The target was an IS200/IS605 family transposase from Bacillaceae.

Target sequence: MSEYNRNRHARYKLTYHLVVVTKYRKKCISQNMMKRLKEITDSLFEKWNCQVIEMNGEEDHIHILFDAPPQINLVNTINSYKTVTSRYIRKEFSQELSRFYWKPYF

Starting nanobody, numbered sequentially rather than by an antibody scheme: QVKLEESGGGLVQAGGSLRLSCAASGSISNLFNMGWFRQAPGKEREFVADILLLSGSTYYADSVKGRFTIYRDNYKNTVYLQMNSLKPEDTAVYYCNADDDVRLEDYWGQGTQVTVSS

Backbone model:
């Protein structure tokens, strides 16, 4: 049992490294925003049967290391991630972002 | 299609309390979060509070931390905003909002008026 489960588990994981940058590479990601992005990212990836292994970044980008099932549509998943996180952060941090963007970007 | 229905608004004196409710109905299986925004006359709509439906993680605007609490009914797609220690500055129309992470759309309620008198 344990040997079989370990082999199946290990053989079906694919690991990806995603880098996402802010619009126009503005240095707008605060520590509070990064903490919130981590919560949102963990929740989204959990819904998508992915596991976030590590997430970090700087003021203008984030790095996400994650495991995903082999059947994942990575292009669609990345598009959904960027769309949802952009809308979410723009809504929650609109005042902070207004110092960097004239329009509601992120 | 998702429908968000707010209730619980009203008139209250400063220092008082109100509880807002938002019930989600329709095609709600892919909702990622539910939350609250508010808009006072002549001002832009601003974020108030949010809860992630899977993890239960909550987030608050600085202006309401310690006074407002967002939580959900474990058995229904209803979220609540408990508003304590209300101030005249909290006077606004409060809107429920939710995001769908599959359809990539967000939804808004019609709003409920909260008026805090001094």
């Amino acid at each position: 049992m344990s040997e079989y489960n370990r082999n199946r588990h290990a053989r079906y994981k694919l690991t990806y490294h995603l880098v996402v940058v802010t619009k126009y590479r503005k240095k707008c990601i605060s520590q509070n925003m990064m903490k919130r992005l981590k919560e949102i990212t963990d929740s989204l990836f959990e819904k998508w049967n992915c596991q976030v292994i590590e997430m970090n970044g700087e003021e203008d980008h984030i790095h996400i290391l994650f495991d995903a099932p082999p059947q994942i549509n990575l292009v669609n998943t990345i598009n959904s991630y960027k769309t949802v996180t952009s809308r979410y952060i723009r809504k929650e941090f609109s005042q902070e972002l207004s110092r960097f963007y004239w329009k509601p970007y992120f | 299609q998702v429908k968000l229905e707010e209730s619980g608004g009203g008139l209250v004196q400063a220092g008082g309390s109100l509880r807002l409710s938002c019930a989600a109905s329709g095609s709600i299986s892919n909702l990622f979060n539910m939350g609250w925004f508010r808009q006072a006359p002549g001002k832009e709509r601003e974020f108030v509070a949010d809860i992630l439906l899977l993890s239960g993680s909550t987030y608050y605007a600085d202006s309401v931390k310690g006074r407002f609490t967002i939580y959900r009914d474990n058995y229904k797609n209803t979220v609540y905003l408990q508003m304590n220690s209300l101030k005249p500055e909290d006077t606004a129309v409060y809107y429920c909002n939710a995001d769908d992470d599959v359809r990539l759309e967000d939804y808004w309620g019609q709003g409920t008026q909260v008026t805090v008198s001094s």

All structures and binding effects described here were computed, and none was measured.

The first mutant changed the nanobody's aspartate 50 to tryptophan, tyrosine 59 to histidine, glutamate 105 to tyrosine and aspartate 106 to serine. It came out far behind the starting design, the initial baseline, and no reliable complex was predicted. Asp50 and Asp106 had formed salt bridges with target Arg36 and Lys91, respectively, and Tyr59 had rested against target Arg36, Glu92 and Phe93. Removing both acids may have been costly, although no mutation could be blamed individually.

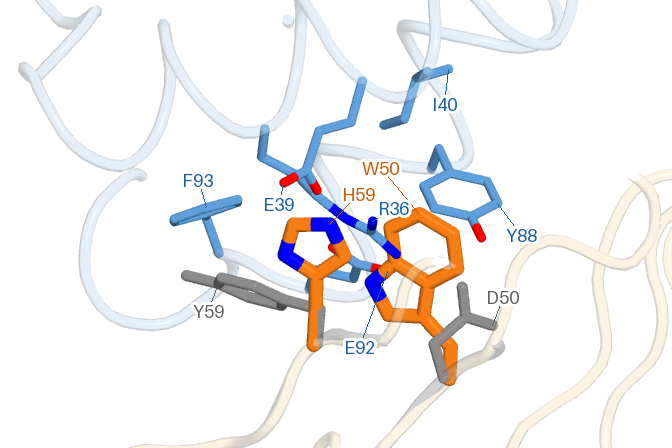
Aspartate 50 to tryptophan and tyrosine 59 to histidine, overlaid on the baseline pose near target Arg36, Tyr88 and Glu92, with old side chains gray, new ones orange and target residues blue. These views use one predicted model apiece and draw its polar contacts as dashes; the text goes by what most predictions agree on, which may be fewer bonds.

Leucine 54 to glutamate with aspartate 106 to lysine was computed to be strongly unfavorable. The binding mode became uncertain. Leu54 in CDR2 had lain against target Glu46 and Lys47, and Asp106 in CDR3 against target Arg87 and Lys91. Each new side chain could have met a like charge there.

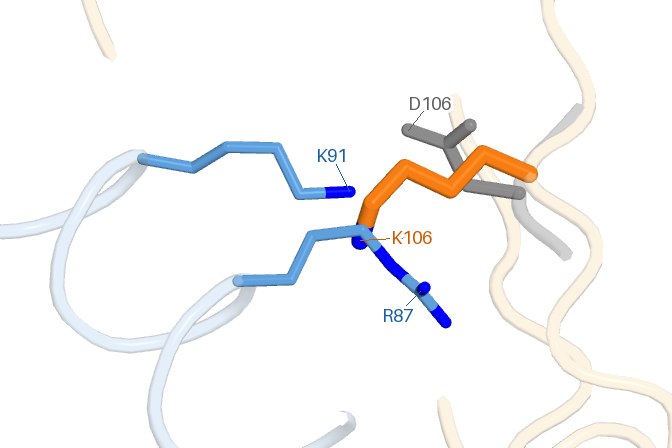
Aspartate 106 to lysine, overlaid on the baseline pose beside target Arg87 and Lys91.

Phenylalanine 32 to tryptophan with serine 57 to lysine came out ahead in the prediction and became the baseline. In CDR1, the larger ring kept target Ile40, Leu44 and Tyr88, left Ser43, and reached Lys47 and Val84. Lys57 lay against target Glu39, where serine had made a hydrogen bond, while binder Asn30 lost its backbone hydrogen bond to target Lys47. Broader nonpolar contact or a positive charge near the glutamate could have explained the gain.

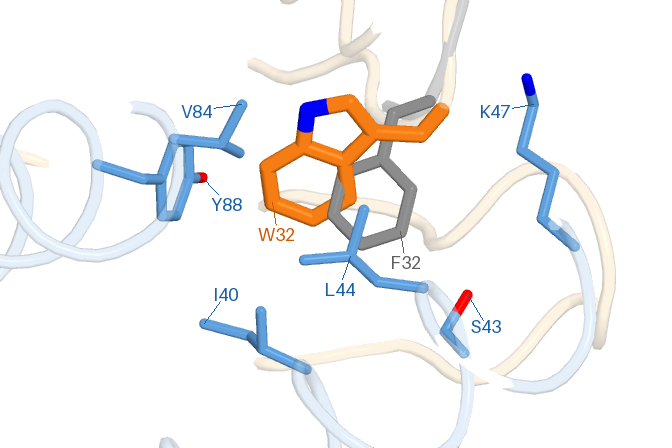
Phenylalanine 32 to tryptophan among target Ile40, Leu44, Lys47, Val84 and Tyr88.

Aspartate 99 to leucine, on its own, fell far behind in the prediction. This CDR3 aspartate had formed salt bridges with target Arg87 and Lys91, and the mutant could not be placed with confidence. In this background, leucine apparently did not compensate for those ion pairs.

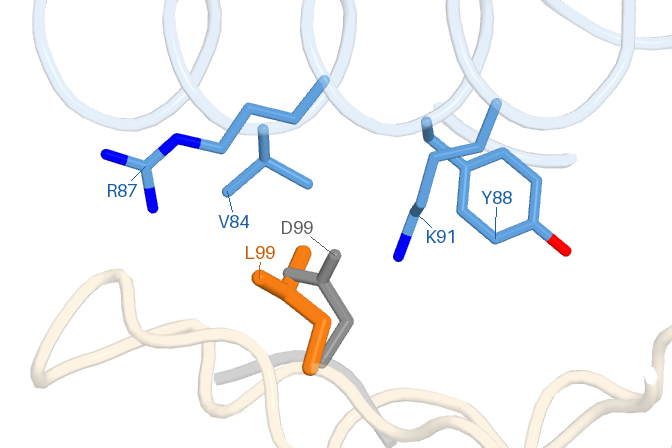
Aspartate 99 to leucine near target Val84, Arg87, Tyr88 and Lys91.

Another mutant combined leucine 54 to aspartate, aspartate 99 to lysine, aspartate 101 to isoleucine and aspartate 106 to tyrosine. The set was computed to be highly unfavorable and gave no dependable complex. It removed three CDR3 acids that had paired with target Lys47, Arg87 and Lys91 and added a lysine near the latter two, probably leaving the loop poorly matched to a basic surface.

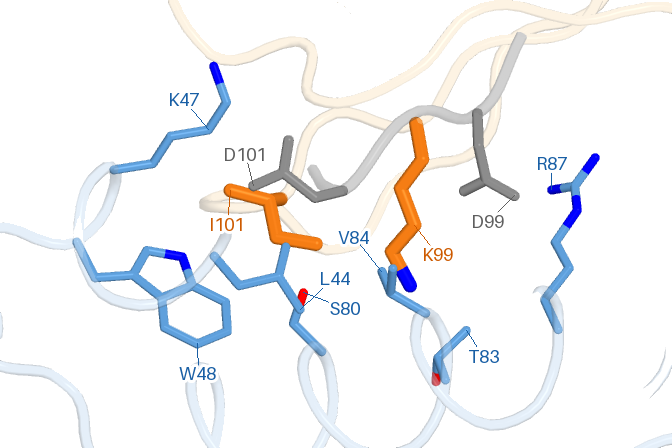
Aspartate 101 to isoleucine and aspartate 99 to lysine near target Leu44, Lys47, Trp48 and Arg87.

With leucine 54 to asparagine and tyrosine 59 to aspartate, the prediction came out far behind the baseline. No convincing pose emerged. Leu54 had covered target Glu46 and Lys47, and Tyr59 had covered target Arg36 and Glu92. The polar replacements offered less packing surface, and Asp59 may also have been repelled by the target's Glu92.

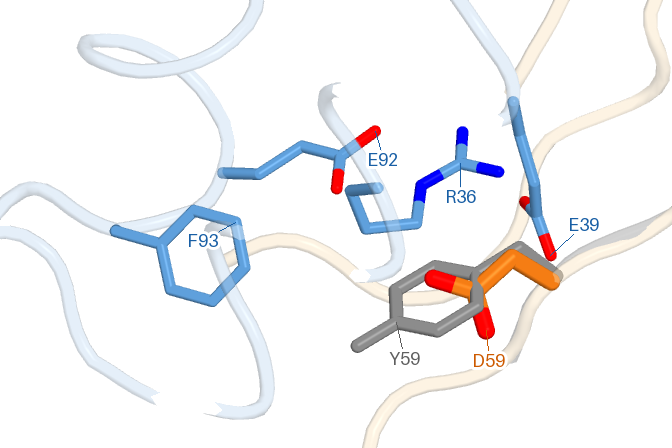
Tyrosine 59 to aspartate near target Arg36, Glu39, Glu92 and Phe93.

Leucine 52 to isoleucine with leucine 54 to arginine was computed to be unfavorable. Ile52 kept the contact with target Glu39 and added Ser43. Arg54 formed no salt bridge with target Glu46 and instead lost that contact, remaining only against the like-charged target Lys47.

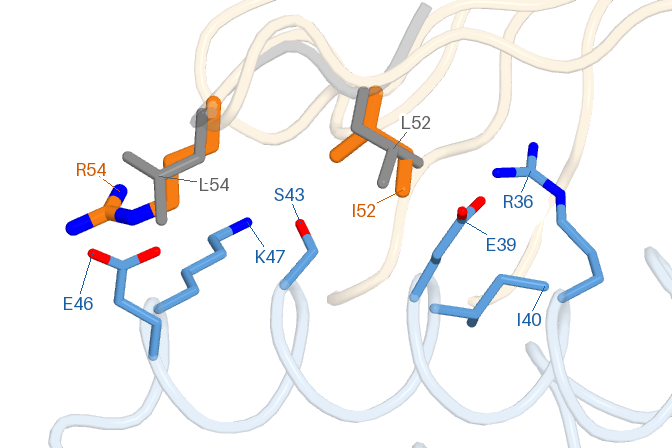
Leucine 52 to isoleucine and leucine 54 to arginine near target Glu39, Ser43, Glu46 and Lys47.

Leucine 52 to aspartate came out behind by a wide margin in the prediction. The leucine had rested on target Glu39, and the mutant had no well-defined placement. A carboxylate beside that glutamate would plausibly have brought repulsion while removing nonpolar surface.

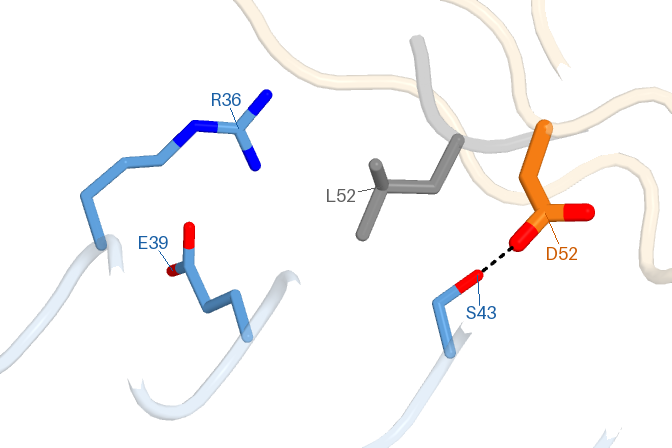
Leucine 52 to aspartate near target Arg36, Glu39 and Ser43.

Taken alone, leucine 52 to isoleucine was computed to be unfavorable. The side chain's contact shifted from target Glu39 to Ser43, which did not clearly explain the result, though branching nearer the backbone may have fitted less well. This mutation could therefore have accounted for the earlier deficit of its pairing with Arg54.

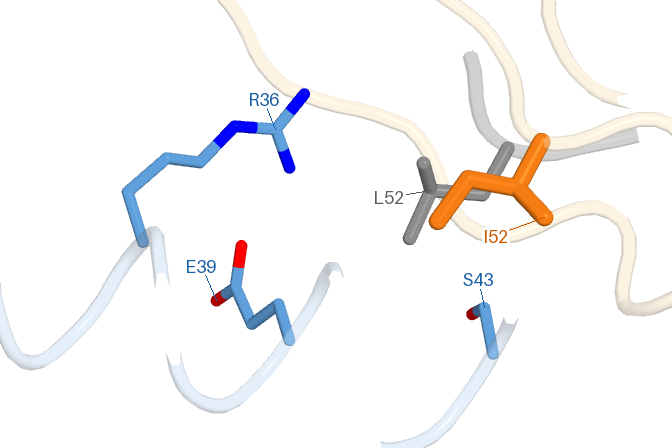
Leucine 52 to isoleucine beside target Arg36, Glu39 and Ser43.

Serine 55 to arginine came out ahead in the prediction and was carried forward. The CDR2 serine had made no persistent contact, whereas arginine lay against target Glu46 and formed a salt bridge with it. Binder Lys57 also gained a salt bridge to target Glu39. The long cationic side chain appeared to reach the acidic face of this helix without giving up an existing interaction.

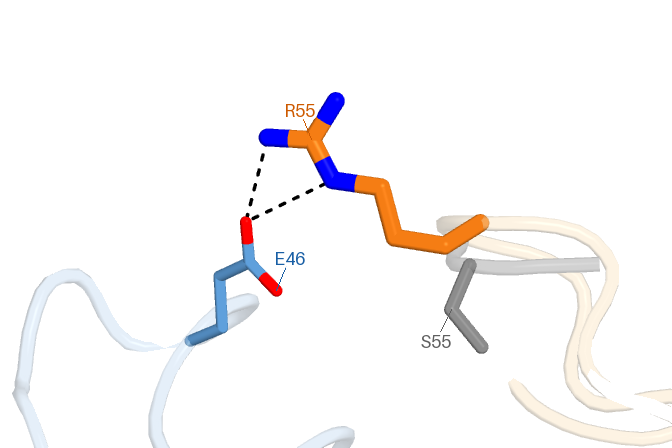
Serine 55 to arginine beside target Glu46.

Leucine 52 to methionine with aspartate 101 to leucine was computed to be very unfavorable. Met52 added target Ile40 to the existing Ser43 contact. Leu101 touched target Leu44, Lys47 and Trp48 but could not reproduce the aspartate's salt bridge to Lys47 or hydrogen bond to Trp48. Hydrogen bonds from binder Asp50 to target Tyr88 and from the binder Glu105 backbone to target Arg87 also disappeared, as did binder Leu54's contact with target Lys47. The added nonpolar contact seemingly did not offset these losses.

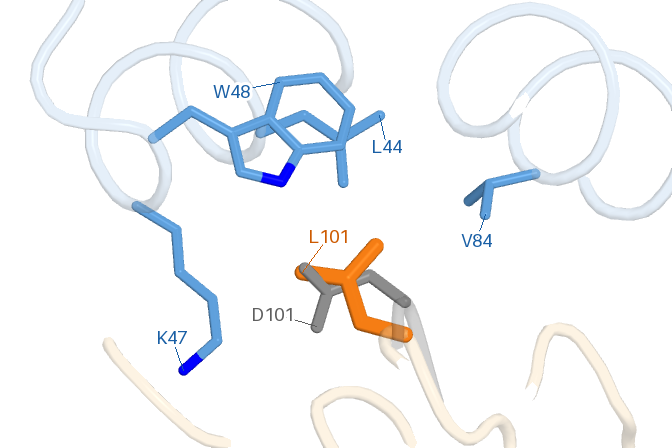
Aspartate 101 to leucine near target Leu44, Lys47, Trp48 and Val84.

Tryptophan 32 to phenylalanine, asparagine 33 to glycine, lysine 57 to asparagine and aspartate 99 to leucine were introduced together. This mutant was computed to be favorable and became the baseline. Leu99 traded its predecessor's salt bridges for packing against target Val84, Arg87 and Tyr88. The restored Phe32 contacted target Ile40, Ser43, Leu44, Val84 and Tyr88, while Gly33 only grazed Tyr88, and Asn57 stayed against target Glu39 without a salt bridge. Binder Leu52 moved onto target Ile40 and Tyr88, and binder Asn30 regained its hydrogen bond to target Lys47.

Since Leu99 alone had come out far behind, its effect evidently depended on its surroundings. The smaller residues at binder positions 32 and 33 may have made room for a nonpolar cluster around target Tyr88, but the individual contributions were not separated.

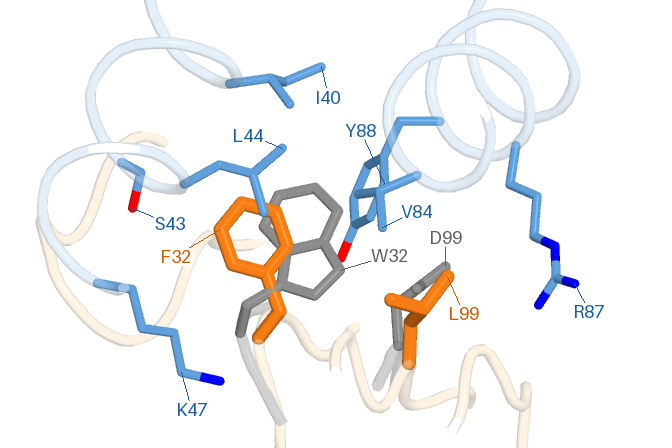
Tryptophan 32 to phenylalanine and aspartate 99 to leucine near target Ile40, Leu44, Val84, Arg87 and Tyr88.

Leucine 99 to proline with aspartate 101 to arginine came out far behind in the prediction. Pro99 retained only target Tyr88, and Arg101 put a positive charge beside target Lys47 while losing the hydrogen bond to Trp48. Binder Asp100 gained a backbone hydrogen bond to target Arg87, but binder Leu104 left target Ser80 and Thr83. Charge repulsion and a reshaped CDR3 were both plausible causes.

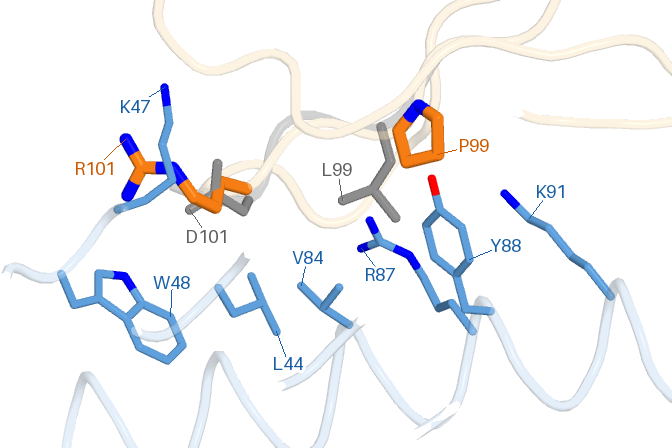
Aspartate 101 to arginine and leucine 99 to proline near target Lys47, Trp48, Val84 and Tyr88.

For phenylalanine 32 to methionine with aspartate 50 to tyrosine, the computed effect was strongly unfavorable. The complex was not reliably modelled. The mutations removed both the ring that had covered the patch around target Ile40, Leu44 and Tyr88 and the salt bridge to target Arg36, and either loss might have mattered.

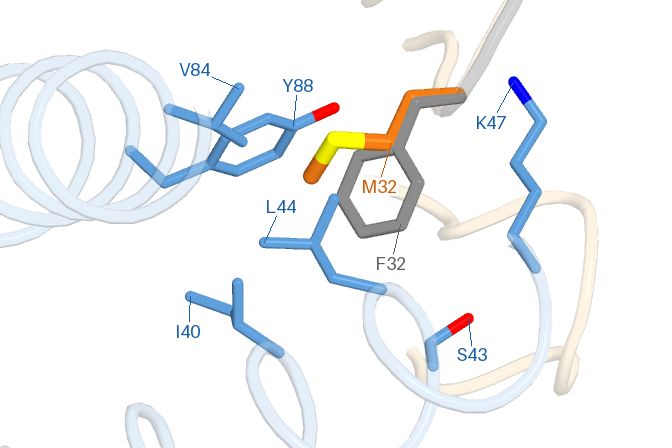
Phenylalanine 32 to methionine, overlaid on the baseline pose near target Ile40, Leu44, Val84 and Tyr88.

Glycine 33 to leucine put the design far behind in the prediction. Leucine packed against target Tyr88, which glycine had only brushed, and binder Leu52 gained contact with target Glu39. These added contacts did not explain the penalty, which may have reflected crowding or a CDR1 conformation better suited to glycine.

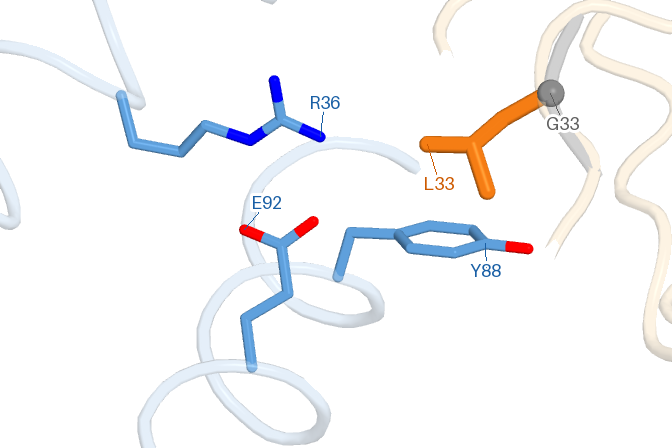
Glycine 33 to leucine near target Arg36, Tyr88 and Glu92.

Glycine 33 to methionine, aspartate 50 to glutamate, tyrosine 59 to isoleucine and aspartate 101 to glutamate were jointly computed to be highly unfavorable. No trustworthy pose was obtained. Both acids kept their charge, but their extra length may have disturbed pairing with target Arg36 and Lys47. The mutant also removed the ring against target Glu92 and Phe93 and again put bulk at binder position 33, so the cause remained unresolved.

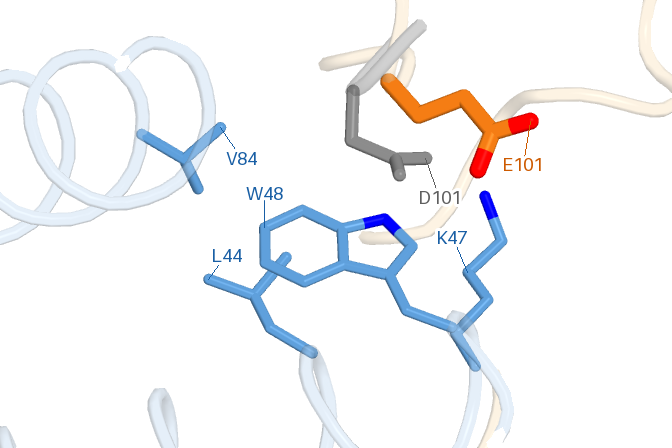
Aspartate 101 to glutamate, overlaid on the baseline pose near target Leu44, Lys47 and Trp48.

The best design overall carried asparagine 33 to glycine, serine 55 to arginine, serine 57 to asparagine and aspartate 99 to leucine. It came out far ahead of the starting nanobody in the prediction, with a confidently modelled interface.

Final sequence: QVKLEESGGGLVQAGGSLRLSCAASGSISNLFGMGWFRQAPGKEREFVADILLLRGNTYYADSVKGRFTIYRDNYKNTVYLQMNSLKPEDTAVYYCNALDDVRLEDYWGQGTQVTVSS

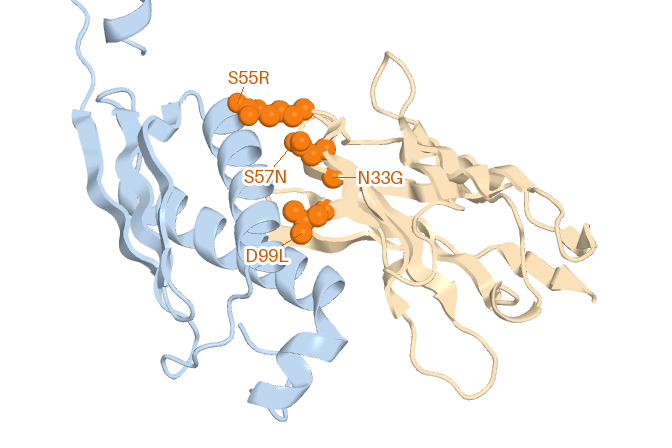
The final complex, with the target pale blue, the binder pale orange and side chains differing from the start shown as orange spheres.

The predictions favored a binder that covered the target's helical patch of Ile40, Leu44, Val84 and Tyr88 with an aromatic residue at position 32 and leucines at 52 and 99. Leu99 was favored only alongside the accompanying mutations, including Gly33. Around this core, the preferred binder matched the target's charges: Arg55 paired with target Asp42 and Glu46, Asp50 with target Arg36, Asp101 with target Lys47 while hydrogen bonding to Trp48, and Asp106 with target Arg87. Binder Leu54 and Tyr59 supplied packing at the edges.

The predictions disfavored bulk at binder position 33 and aspartate or isoleucine at 52. Every mutant that replaced binder Asp50, Leu54, Tyr59, Asp101 or Asp106 also came out behind, although these positions were only tested in combinations. The clearest computed gain from a single mutation came from giving an unused position a charge complementary to the nearby target surface.